Student: A tryptophan, one of two at this site, stands out on a strand of the target, a bacterial cyclophilin TM1367-like domain-containing protein. The binder is a nanobody.

The target sequence is MPHPIRITVDKIEIDAQLSDTPAALALWEALPIERTVNTWGHEFYFDIGIRIENSAEASDIVEVGDIAYWPPGSALCIFFGRTPASQGQEIRAASPVTVLGTLIDTPTDKLRRVRTGTSIRIESKDIILRDSF

The starting nanobody is QVQLVESGGGLVQAGGSLRLSCAASGFTSTILQMAWYRQAPGKEREWVAAIYSDDGSTRYADSVKGRFTISRDNAKNTVYLQMNSLKPEDTAVYYCNVYSLSRGLELEEYWGQGTQVTVSA

Tutor: That tryptophan is the target's W40, and the other is W70. Every structure and binding effect we discuss is calculated, not measured. Numbering runs sequentially along each chain, without an antibody scheme, and all substitutions are in the binder.

Student: What does Y to I at position 99, in CDR3, do?

Tutor: It is computed to be about neutral. Tyrosine rests against the target's W40 and A85, while isoleucine keeps only W40, and binder W47 loses its backbone hydrogen bond to target Q87. A smaller nonpolar group seems adequate here, but the starting design remains the running best.

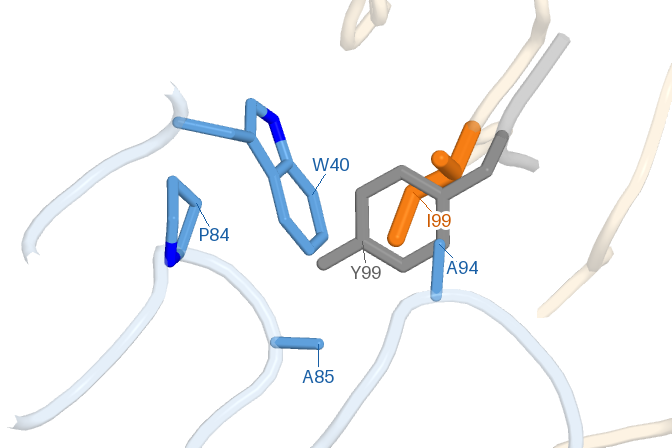
Y to I at position 99 near target W40 and A85, with the old side chain gray, the new one orange and target residues blue. Dashes in these pictures mark polar contacts in a single prediction; the text goes by what most predictions agree on, which may be fewer bonds.

Student: And Q to S at position 33, in CDR1?

Tutor: This is computed to be favorable and becomes the running best. Both residues only graze target A94, and binder L105 stops packing against target Y45, so the contacts don't explain the gain.

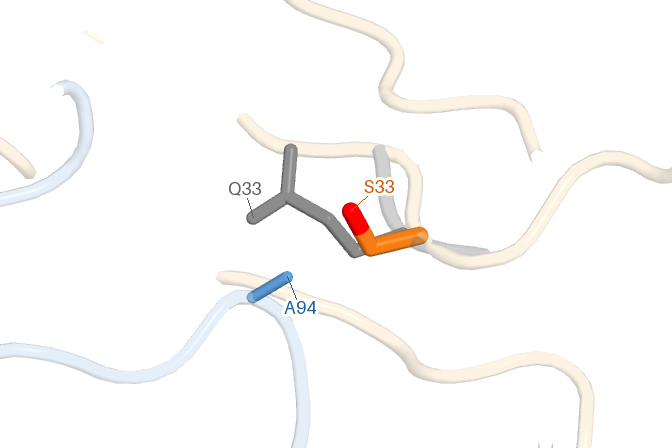
Q to S at position 33, with target A94.

Student: What about Y to I at position 52, in CDR2?

Tutor: The design is computed to be strongly unfavorable and is dropped. Tyrosine hydrogen-bonds to target D60 and lies against S95 and P96. With isoleucine, no reliable binding arrangement emerges, perhaps because a short, branched chain cannot replace the ring.

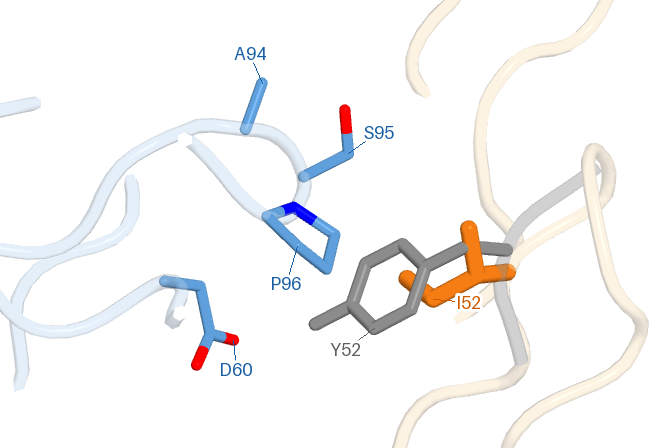
Y to I at position 52, with target D60, S95 and P96.

Student: Y to M at position 52?

Tutor: That too is computed to be very unfavorable, and the binder's placement is again uncertain. Methionine is longer and more flexible, so nonpolar reach alone seems insufficient. Y52 stays.

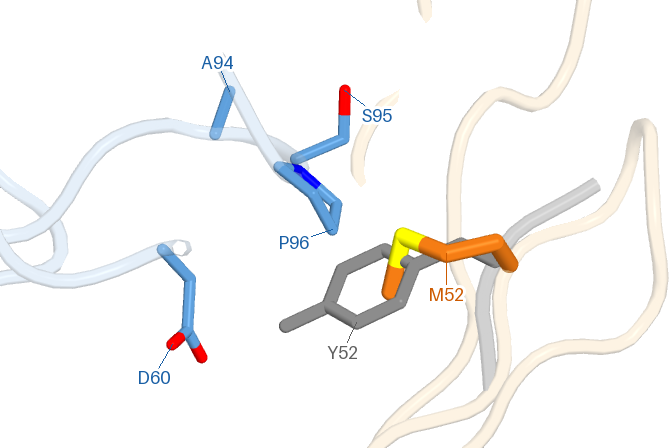
Y to M at position 52, laid onto the earlier design's pose, with target D60, S95 and P96.

Student: How does D to Y at position 54, also in CDR2, fare?

Tutor: It is computed to be favorable, giving a new running best. Aspartate hardly reaches the target's N54 and P72, whereas tyrosine settles against P71 and P72. Aromatic rings often pair well with prolines, which may explain the gain. Binder L32 also picks up target A94. Binder Y52 loses its hydrogen bond to D60, suggesting that bond is dispensable.

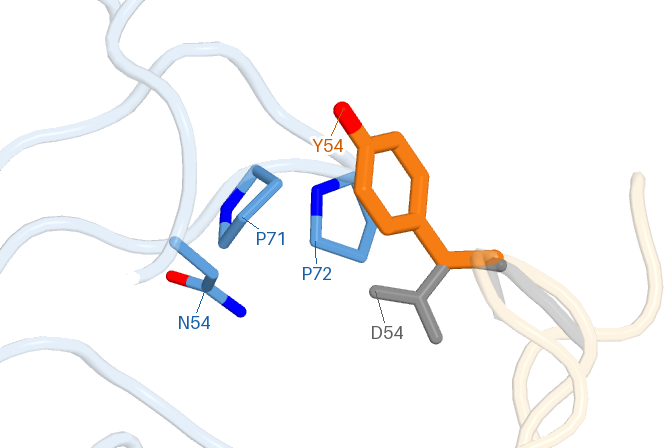
D to Y at position 54, with target N54, P71 and P72.

Student: What happens with L to G at position 105, in CDR3?

Tutor: The effect is computed to be heavily unfavorable, so leucine stays. It packs against target D47 and makes a backbone hydrogen bond to Y45. Glycine yields no dependable model of the complex. It could in principle make the same bond, so lost bulk or a floppier loop is the likelier cause.

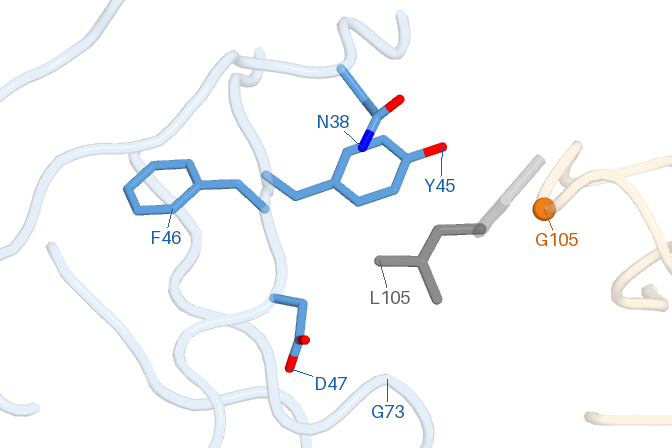
L to G at position 105, laid onto the earlier design's pose, with target Y45, D47 and G73.

Student: And L to I at position 32, in CDR1?

Tutor: Computed to be favorable, this becomes the running best. Leucine touches target W70, P72 and A94, and isoleucine only the first two. Binder Y99 gains packing on target A85, while binder W47 loses packing on Q87 and Y54 on P72. These shifts offer no clear explanation.

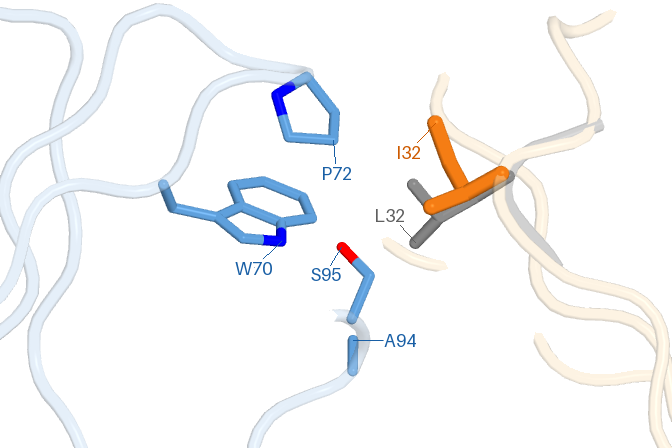
L to I at position 32, with target W70, P72 and A94.

Student: What about Y to I at position 99 together with L to F at position 105?

Tutor: The pair is computed to be favorable, and both enter the running best. I99 keeps target W40 and trades A85 for A94. F105 retains leucine's backbone bond to target Y45 and its packing on Y45, F46, D47 and G73, and extends to A75. Binder L107 adds another backbone bond to Y45. Binder I32 gains target A94 and Y54 regains P72, which L101 leaves. The larger ring may fill its space better, but neither substitution is tested alone on this background, so the credit is shared.

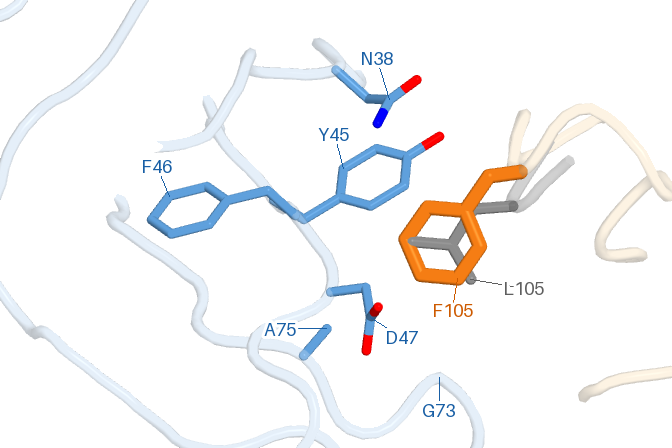
L to F at position 105, with target Y45, F46, D47, G73 and A75.

Student: Y to Q at position 52?

Tutor: It is computed to be sharply unfavorable and is discarded. Glutamine still meets target S95 and P96, but binder I32 loses A94, Y54 loses P72, and E109 loses a hydrogen bond to target W40. The tyrosine ring may help seat the wider interface.

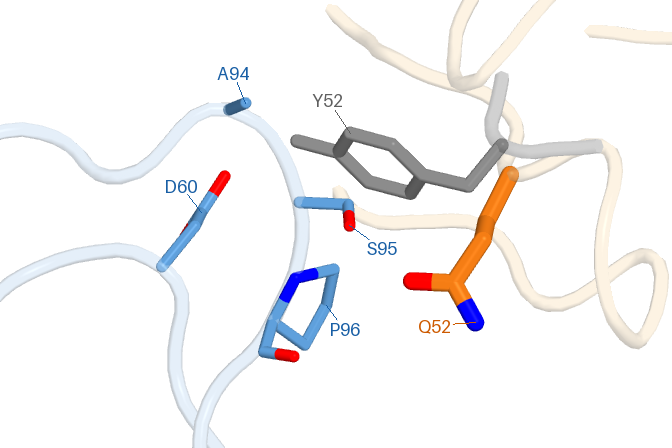
Y to Q at position 52, with target S95 and P96.

Student: What does I to V at position 32 do?

Tutor: The change is computed to be roughly neutral, so I32 stays. Both side chains contact target W70 and A94, and isoleucine's extra carbon apparently adds little.

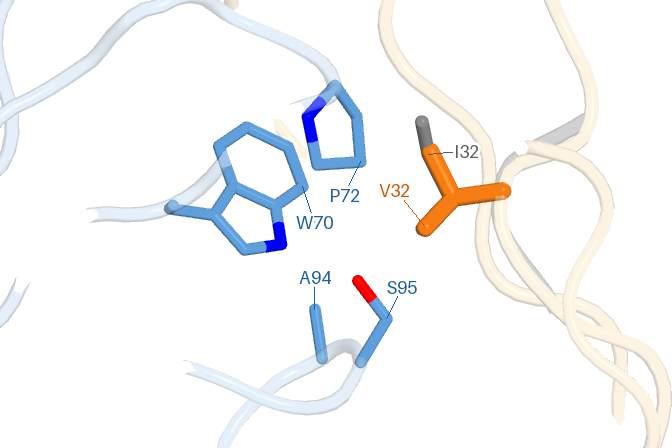
I to V at position 32, with target W70 and A94.

Student: And F to Y at position 105?

Tutor: This is computed to make little difference, and F105 is kept. Tyrosine preserves the backbone bond and most of the packing, loses target A75, and adds hydrogen bonds to the backbone of D47 and G73. Those may only repay the cost of taking a hydroxyl out of water.

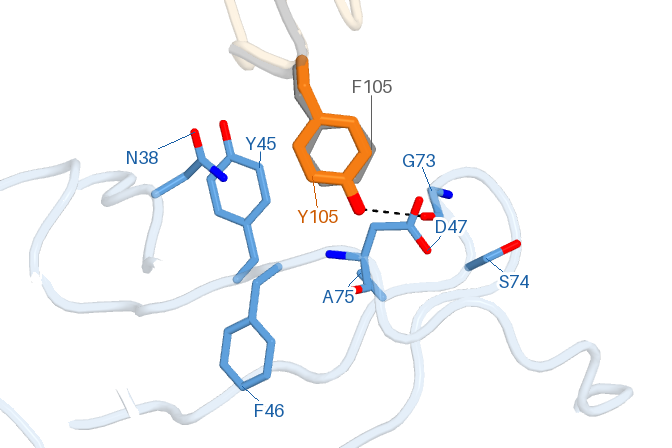
F to Y at position 105, with target Y45, D47, G73 and A75.

Student: How about E to R at position 106, in CDR3?

Tutor: The charge reversal is computed to be essentially neutral and is not adopted. Glutamate only brushes target N38 and Y45, and arginine just Y45, so the position probably faces mostly solvent.

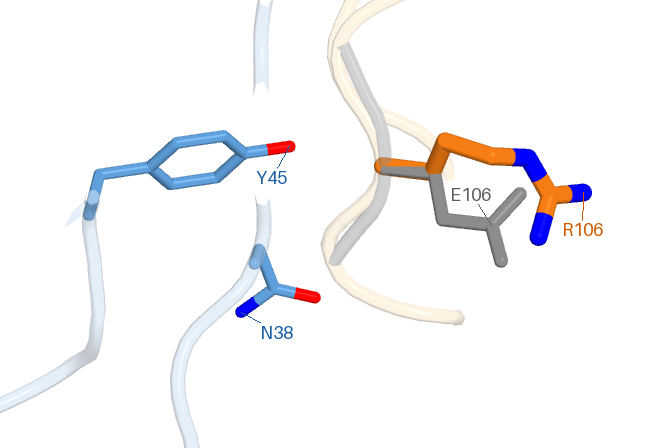
E to R at position 106, with target N38 and Y45.

Student: What comes of I to D at position 99 with F to Q at position 105?

Tutor: Together they are computed to be strongly unfavorable, and the running best stands. The old residues cover target W40 and A94, and the stretch from Y45 to D47. The new ones give no trustworthy binding arrangement. Polar groups probably suit this packing poorly, though neither can be blamed separately.

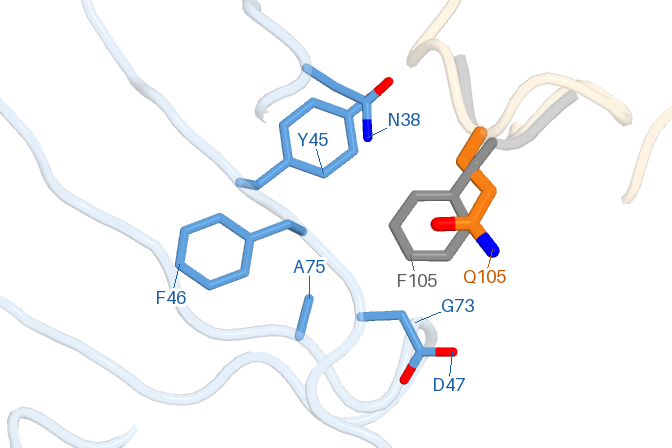
F to Q at position 105, with target Y45, F46 and D47.

Student: L to S at position 107, in CDR3?

Tutor: That is computed to be highly unfavorable, so L107 remains. Leucine nestles among target W40, Y45, W70 and A94, with a backbone bond to Y45. With serine the binder sits differently, and S107 instead touches target P84 and hydrogen-bonds to its backbone. A small polar group seems unable to anchor the loop in that aromatic cluster.

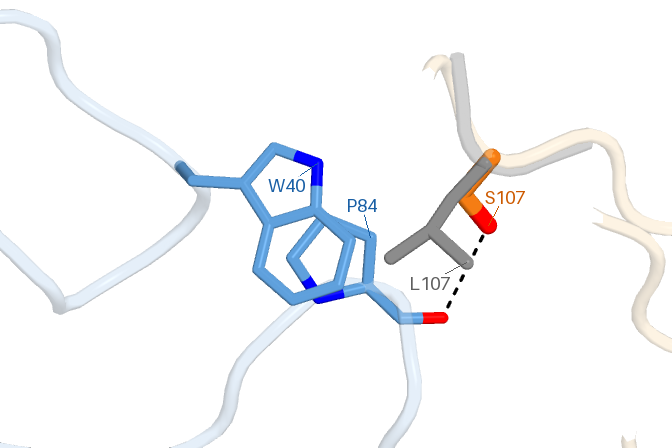
L to S at position 107, with the old binder laid onto the new pose and target W40 and P84.

Student: And E to L at position 106?

Tutor: It is computed to be about neutral, and E106 stays. Leucine, like glutamate, only skims target N38 and Y45, which fits a position with little part in the interface.

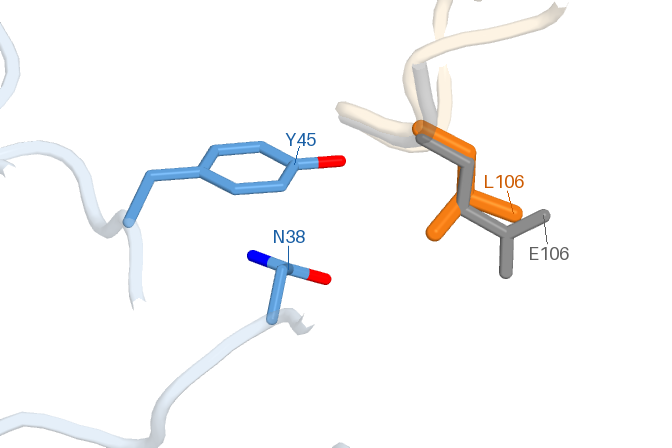
E to L at position 106, with target N38 and Y45.

Student: What about Y to E at position 52 with F to I at position 105?

Tutor: This combination is computed to be very unfavorable and is set aside. It removes the rings lying against target P96 and Y45, and no convincing complex is predicted. The other substitutions at 52 make glutamate a suspect, especially near the target's acidic D60, but its effect is not isolated.

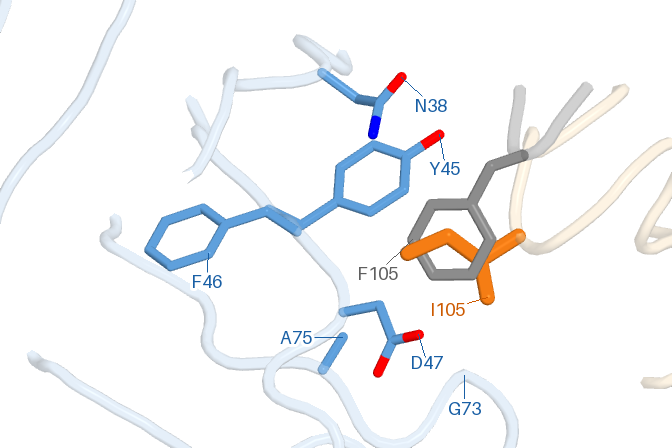
F to I at position 105, with target Y45, F46, D47 and G73.

Student: How does Y to L at position 54 fare?

Tutor: Little change is computed, so Y54 is retained. Leucine keeps target P71 and lets go of P72. Nonpolar contact here may matter more than the ring itself.

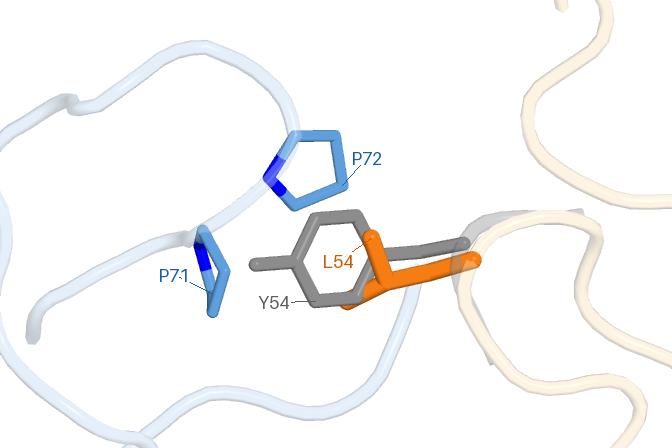
Y to L at position 54, with target P71 and P72.

Student: Which design is best overall?

Tutor: The one carrying I32, S33, Y54, I99 and F105. It is computed to be far more favorable than the start, with a confidently predicted interface.

Its sequence is QVQLVESGGGLVQAGGSLRLSCAASGFTSTIISMAWYRQAPGKEREWVAAIYSYDGSTRYADSVKGRFTISRDNAKNTVYLQMNSLKPEDTAVYYCNVISLSRGFELEEYWGQGTQVTVSA

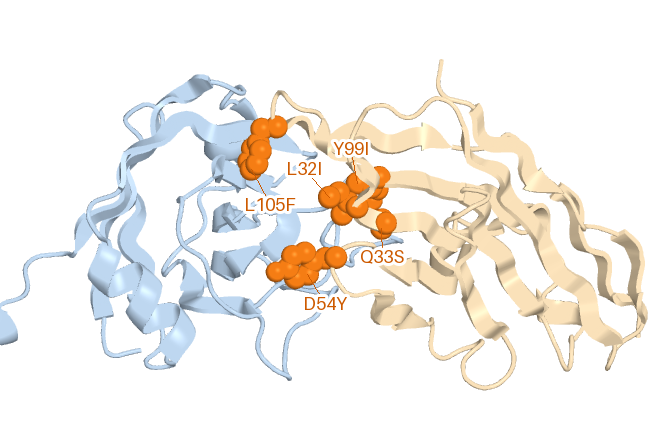
The final complex, with the target pale blue, the binder pale orange and side chains that differ from the start as orange spheres.

Student: So what does this target want from a binder?

Tutor: The predictions favor a nonpolar CDR3 core: leucine at 107 among target W40, Y45 and W70, phenylalanine or tyrosine at 105, backbone bonds from both positions to Y45, and isoleucine at 99 against W40. Around that core they favor tyrosine at 52 on target S95 and P96, tyrosine or leucine at 54 by P71, and isoleucine or valine at 32 on W70. Serine is preferred to glutamine at 33 for unclear reasons, and 106 is tolerant. They argue against replacing Y52, stripping the side chain from 105, putting serine at 107, or making 99 and 105 polar together.